User: The target is a DUF3887 domain-containing protein from Mycobacteriaceae: MLPDQVALATLDEIVRGDYPAAAADFNPTMQSLLPTQALQQSWDLYQQVFGAYQSHGVPENIQRGDVTVVNVPLQMTRRPGQFRLSVQPDGTVASLTFLKEGVPVP
The starting binder is a nanobody: QVQLVESGGGLVQAGGSLRLSCAASGRISSDLFTAWFRQAPGKEREFVAAVDNDDDIYYADSVKGRFTISRDNAKNTVFLQMNSLKPEDTAVYYCAALYYFPKRRQYVDPPYWGQGTQVTVSS

Folding the sequences together gives this model.
Amino acid sequence: MLPDQVALATLDEIVRGDYPAAAADFNPTMQSLLPTQALQQSWDLYQQVFGAYQSHGVPENIQRGDVTVVNVPLQMTRRPGQFRLSVQPDGTVASLTFLKEGVPVP
Amino acid sequence: QVQLVESGGGLVQAGGSLRLSCAASGRISSDLFTAWFRQAPGKEREFVAAVDNDDDIYYADSVKGRFTISRDNAKNTVFLQMNSLKPEDTAVYYCAALYYFPKRRQYVDPPYWGQGTQVTVSS
Repeated sequence: MLPDQVALATLDEIVRGDYPAAAADFNPTMQSLLPTQALQQSWDLYQQVFGAYQSHGVPENIQRGDVTVVNVPLQMTRRPGQFRLSVQPDGTVASLTFLKEGVPVP
Repeated sequence: QVQLVESGGGLVQAGGSLRLSCAASGRISSDLFTAWFRQAPGKEREFVAAVDNDDDIYYADSVKGRFTISRDNAKNTVFLQMNSLKPEDTAVYYCAALYYFPKRRQYVDPPYWGQGTQVTVSS
């Protein structure tokens, strides 16, 4: 799958509450460091601050070395946000973050 | 690892004030936002206030105008000034922190929670 397809599928699974499916493409390090309960807690906390999820915008891909960083704009009920996911060349997920709008890729 | 420690809770009469502190230690990053939550007996935890790394501030409607969140970056401490307290503000208050922007592109940290501090407002 292309990096933006990975990001959108993962976001859809998080939004549906299917955290095992969302974590299925995590690389081994990510699976150890962000187990499904922690992913759920991160998403729940994010929504309590930013409001409930409404929709997403068009993904943007940014290449950083071998990793593709995908930014997905988020429409939330209180403030806009971003869903950020890094995809390795083998198609696995190396990082996942919920952010406020406008945070640059390092 | 980030460790959060709340302090400043206690017993106060209605109309009074308290100031809560949330001190962060460990691997501190400018990318943290810090939020206060509260949980009364038999109720779900509810959002109170948050401040992010750009000093953008967020309040729940139930506390607007009475509570003020602020941050002292030199001490990695976030404060919640609670004025005009009411019995319905009685709860355990928790601080939580979440990285907006992971410094390392290898993994993301889960949210961090303090252990909570009791606030009791008597009528």
Where do they meet?

Advisor: Every structure and binding outcome here is computed rather than measured. Numbering is sequential along each chain, not an antibody scheme. The binder's CDR2 aspartates D52, D54 and D56 form salt bridges with target K100. Its framework F37 and F47, together with F33 and Y58, lie against a patch formed by target L45, Q48 and V49, while CDR3 stretches from target L33 to T97 and V103.

User: Does the D54Y/F101I variant hold on to the target more tightly?

Advisor: Seemingly not; its predicted grip loosens. In the parent, the best design so far, D54 pairs with target K100 and CDR3's F101 touches target V103. Tyrosine cannot replace that charge, but the variant has no reliable pose, and neither substitution can be singled out.

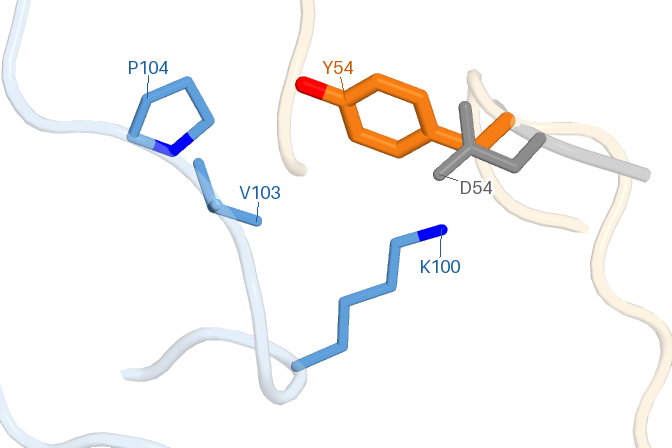
D54Y near target K100, V103 and P104, with the old side chain gray, the new one orange and target residues blue. Here and below, any dashes link polar atoms that lie close in one sampled model; the text counts only contacts that most of the models share.

User: Does binding get worse or better with Y100F/Y107M in CDR3?

Advisor: Far better, the prediction says, so this becomes the parent. Y100 lay against target F50, L99 and K100. In a shifted pose, F100 nestles among target L45, Y46, V49 and F98, and hydrogen-bonds backbone to backbone with F98. Shedding the hydroxyl plausibly suits this greasy pocket. However, position 107 also changes, losing its contact with target L33, so the credit cannot be divided.

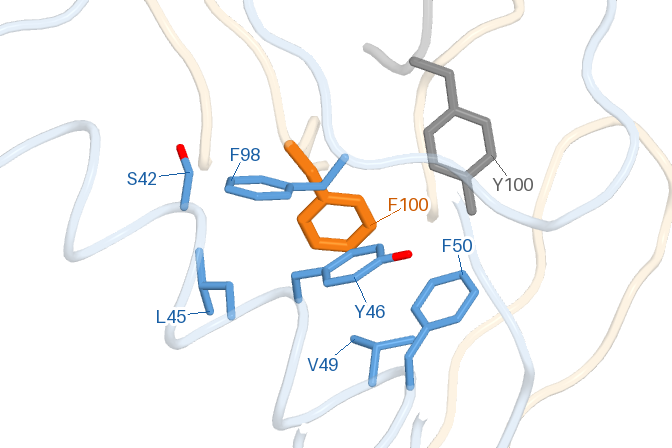
Y100F among target S42, L45, Y46, V49, F50 and F98.

User: Tell me whether R105W leaves binding better or worse than the parent's.

Advisor: Worse, as modelled. CDR3's R105 rests on target L33, whereas tryptophan finds no lasting partner. F100 also loses its backbone bond, and P102 leaves target M30 and L34, suggesting a disturbed loop.

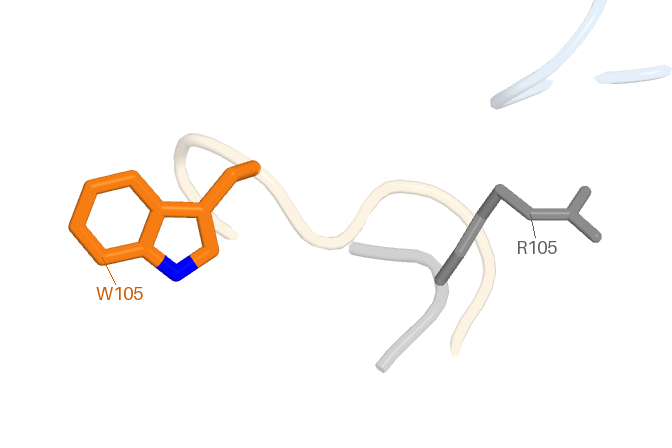
R105W, with no target residue near enough to be drawn.

User: Rank F33P/D54P against the parent.

Advisor: The parent is predicted to bind far more strongly. Its F33, in CDR1, covers target V49 and F50, and D54 pairs with target K100. Prolines remove the ring and the charge and may distort both loops, though no trustworthy pose emerges to show it.

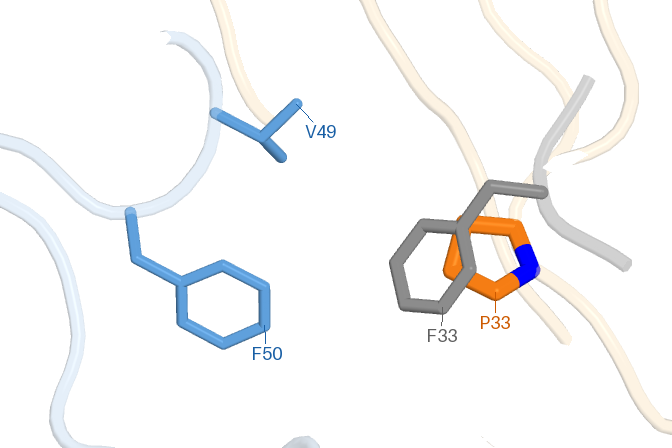
F33P beside target V49 and F50.

User: What happens to binding with R105I?

Advisor: It likely goes down. Isoleucine keeps arginine's contact with target L33, and binder F100 and F101 pick up target F50 and L99. Yet, as with tryptophan, F100's backbone bond and P102's contact with target M30 disappear. Arginine may support the loop's shape better than these hydrophobic residues do.

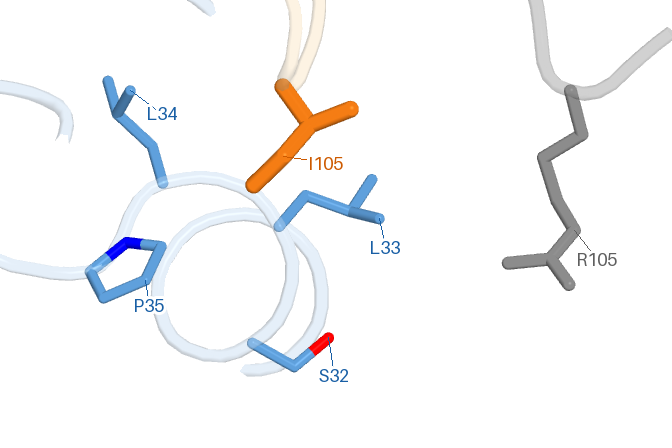
R105I near target S32, L33, L34 and P35.

User: Does A50W/F101S/K103V hold on more tightly?

Advisor: Seemingly not; its predicted grip is far looser. In the parent, CDR2's A50 grazes target V49, F101 lies on target T97, and CDR3's K103 brushes target L33. Tryptophan might crowd the interface, but without a dependable pose the cause stays open.

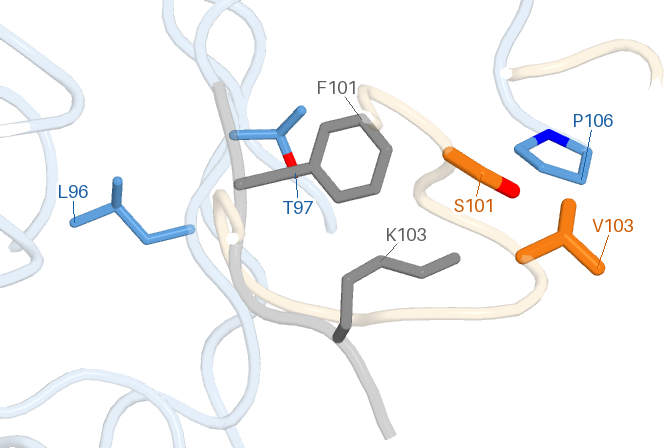
F101S and K103V on the parent's pose, near target L96, T97 and P106.

User: Is binding worse or better with D52S/R104W?

Advisor: Most likely neither, so the parent stays. S52 still touches target K100 but lacks the salt bridge. In CDR3, R104 only skimmed target L33, while W104 spreads over target M30, L33 and L34. Added hydrophobic contact may offset the lost charge.

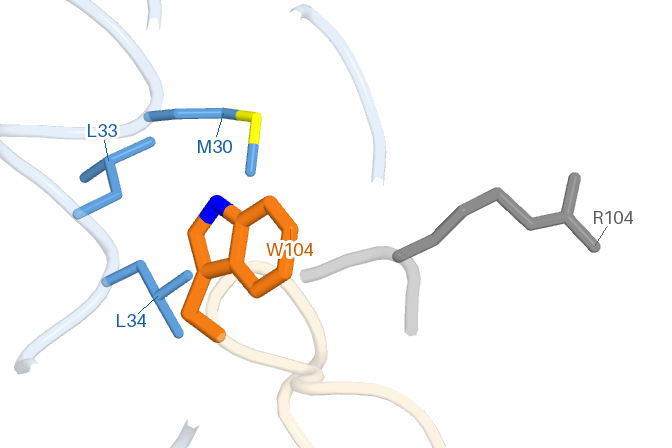
R104W against target M30, L33 and L34.

User: Tell me whether R104P alone leaves binding better or worse.

Advisor: Better, by prediction, and it is the new parent. Proline trades arginine's glancing contact with target L33 for a seat on target M30. The pose shifts: binder D61 gains a salt bridge with target R78 and F101 reaches target F50 and L99, while F33 leaves target V49 and F50. Proline may stiffen CDR3 in a useful bend.

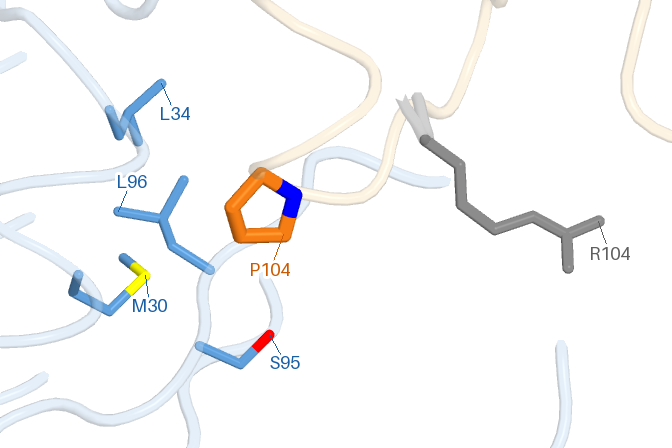
R104P near target M30, L34, S95 and L96.

User: Rank F100L/F101Y against this parent.

Advisor: The parent is expected to bind more strongly. L100 keeps phenylalanine's contact with target V49 and adds L45. Position 101 moves from target F50, L99 and K100 to T97, F98 and L99. Binder P104 loses target M30, and M107 loses target S42 and L96, so the cost may lie in a rearranged loop.

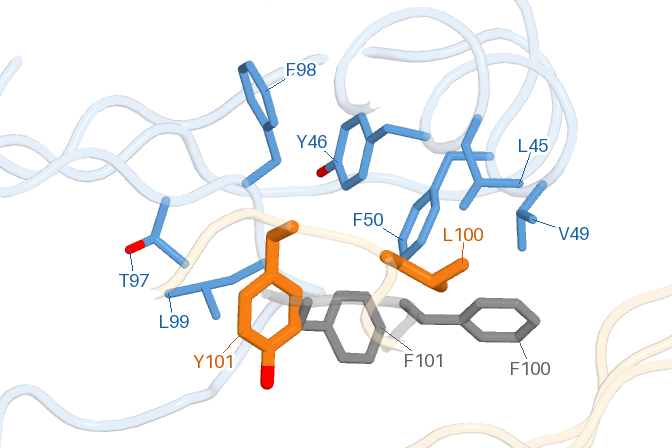
F100L and F101Y near target L45, Y46, V49, F50 and T97 to L99.

User: What happens to binding with D52T/D56S/F100L?

Advisor: It likely drops sharply. Both aspartates had salt bridges with target K100; T52 makes no stable contact, and S56 offers only a hydrogen bond. L100 touches target Y46 instead of V49. Stripping charge from around the lysine is a plausible cause, though leucine may contribute.

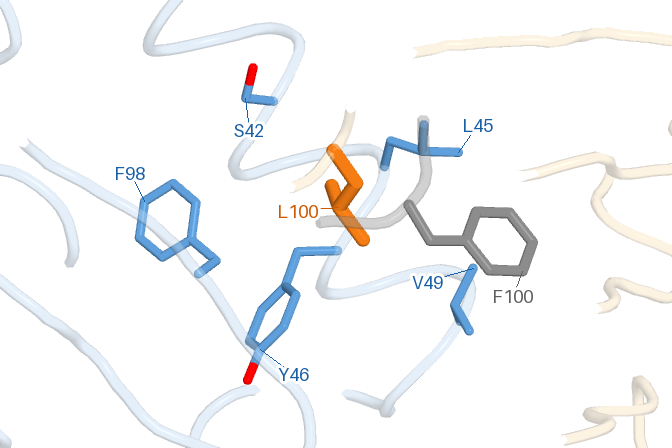
F100L among target S42, L45, Y46, V49 and F98.

User: Does D56V/Y58D in CDR2 grip more tightly?

Advisor: Seemingly not; the modelled grip loosens greatly. V56 gives up the salt bridge with target K100 and merely brushes target R79. D58 forms a salt bridge with R79 but abandons target V49 and F50, which tyrosine covered. The pose shifts, and binder I57 loses its backbone bond to R79. The new charge pair apparently cannot repay these losses.

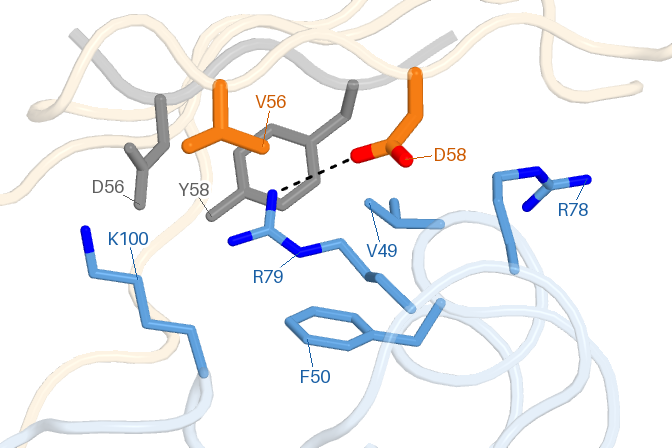
D56V and Y58D near target V49, F50, R78, R79 and K100.

User: Does binding get worse or better with I57L/F101L/M107F?

Advisor: Worse, most likely. CDR2's position 57 keeps its backbone bond to target R79. L101 leaves target F50, L99 and K100 for S42, L96 and F98, which M107 had touched along with L34. F107 only grazes target L33. Leucine seems to take over methionine's spot, leaving its own vacant.

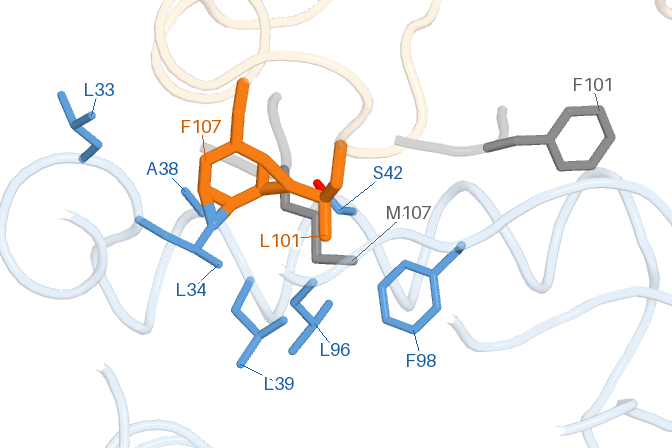
F101L and M107F near target L33, L34, S42, L96 and F98.

User: Tell me whether Y59S/F100W leaves binding better or worse.

Advisor: Far worse, as computed. CDR2's position 59 has only a faint contact with target R78 either way. W100 adds target F50 to V49, but binder F101 loses F50, M107 loses target S42, and D61 loses its salt bridge. The larger ring may displace its neighbours, although serine's part is unknown.

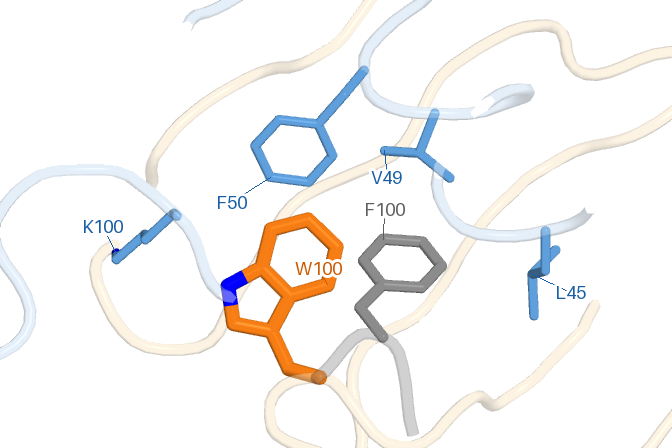
F100W near target L45, V49, F50 and K100.

User: Rank N53W against the parent.

Advisor: The parent's predicted binding is stronger. CDR2's N53 has no consistent partner, and tryptophan reaches target K100 and V103. But the pose shifts, F101 leaves target F50 and K100, and D61 parts from target R78. The added bulk seems to cost more than it brings.

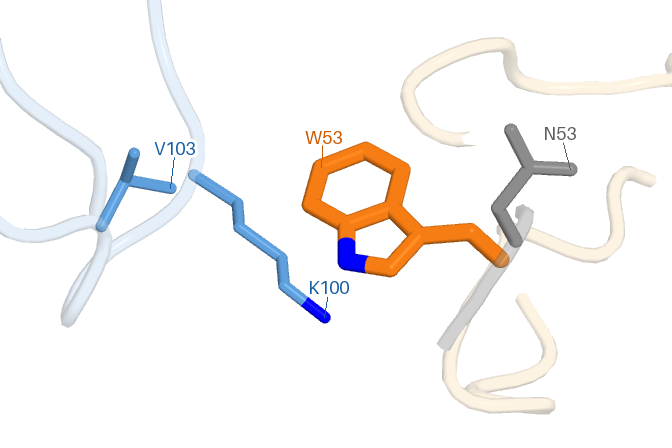
N53W against target K100 and V103.

User: What happens to binding with Y58F/F101I/V108H?

Advisor: It likely stays put, and the parent remains. F58 keeps tyrosine's contacts with target V49, F50 and R79 and adds R78, suggesting the hydroxyl is dispensable. I101 trades target F50, L99 and K100 for T97, and CDR3's H108 loses valine's contact with target P35. In the shifted pose, binder F33, F47 and Y59 gain contacts that may compensate.

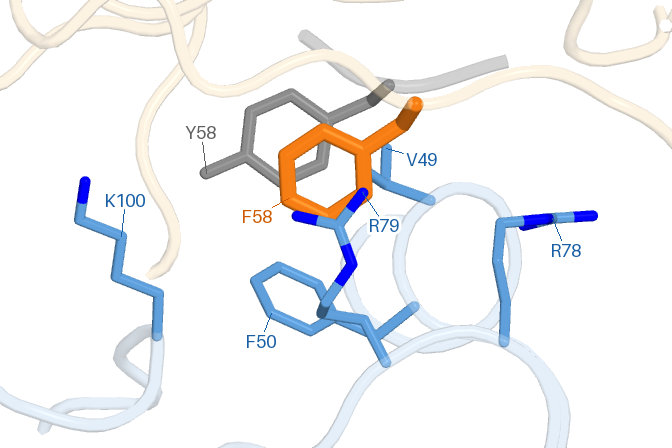
Y58F near target V49, F50, R78, R79 and K100.

User: Does F33Y hold on more tightly?

Advisor: Seemingly not; its computed grip weakens. F33 has no persistent contact in this parent, while tyrosine reaches target F50. The pose shifts, costing F101 its contacts with target F50 and L99, and D61 its salt bridge. The contacts don't clearly explain why a hydroxyl hurts.

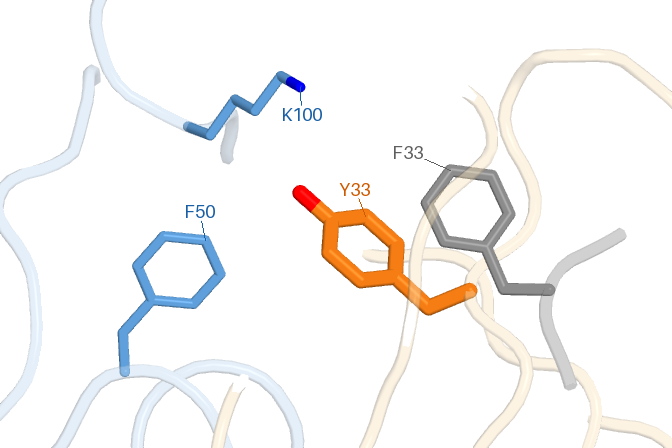
F33Y beside target F50 and K100.

User: Is binding worse or better with F101G/P102L/V108P?

Advisor: Better, most likely, making this the parent. G101 gives up the ring's contacts with target F50, L99 and K100 but forms a backbone hydrogen bond to target S42. P102 had a backbone bond to target T97; L102 settles among target M30, L33, P35 and A38 and bonds backbone to backbone with target L96. P108 loses target P35. In a shifted pose, glycine's flexibility may let leucine reach this hydrophobic patch, though no substitution is isolated.

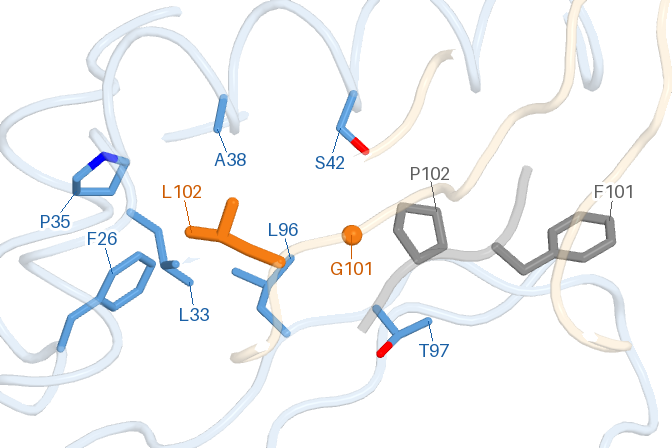
F101G and P102L near target L33, P35, A38, S42, L96 and T97.

User: Tell me whether Y99F in CDR3 leaves binding better or worse.

Advisor: Neither; predicted binding looks about equal, so Y99 stays. Phenylalanine replaces the hydrogen bond to target T97 with simple packing, and binder L102 loses target A38. That hydrogen bond seems to add little.

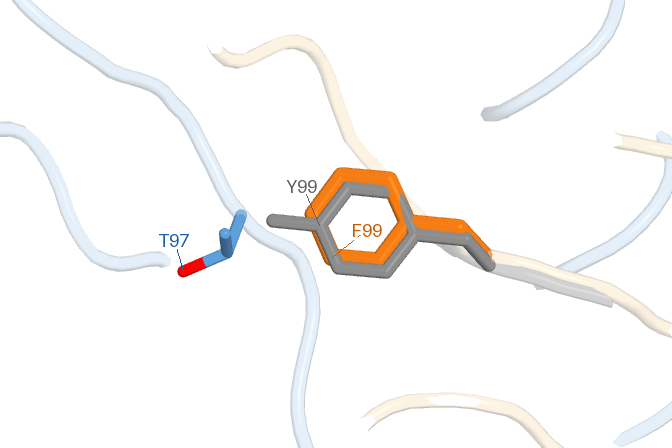
Y99F beside target T97.

User: Which design comes out best overall?

Advisor: The one carrying Y100F/F101G/P102L/R104P/Y107M/V108P, predicted to bind far better than the start, with a confidently modelled interface: QVQLVESGGGLVQAGGSLRLSCAASGRISSDLFTAWFRQAPGKEREFVAAVDNDDDIYYADSVKGRFTISRDNAKNTVFLQMNSLKPEDTAVYYCAALYFGLKPRQMPDPPYWGQGTQVTVSS

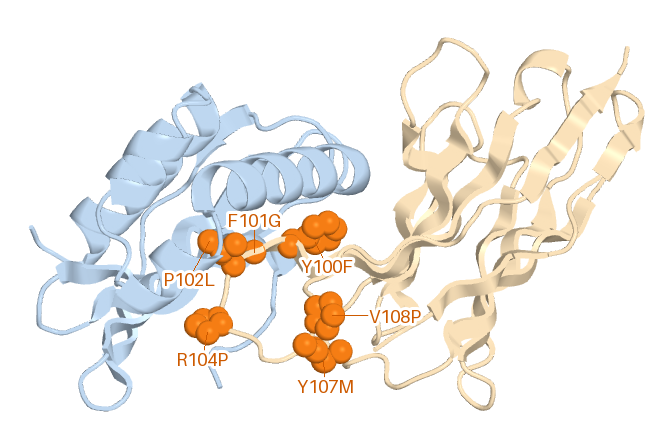
The final complex, with the target pale blue, the binder pale orange and side chains that differ from the start as orange spheres.

User: What does this target want from a binder?

Advisor: The predictions favor a CDR3 that fills hydrophobic patches while its backbone pairs with the target's strand. That means phenylalanine at 100, among target L45, Y46, V49 and F98, and leucine at 102, against target M30, L33, P35 and A38, with glycine between them and proline at 104. In CDR2, they favor aspartates at 52, 54 and 56 around target K100, and an aromatic ring at 58 over target V49 and F50. Framework F37 and F47 cover the same helical face.

They disfavor tryptophan at 53, tyrosine at 33, and tryptophan or isoleucine at 105. Variants with leucine or tryptophan at 100, or lacking D54 or D56, are also predicted to bind worse, though always alongside other substitutions.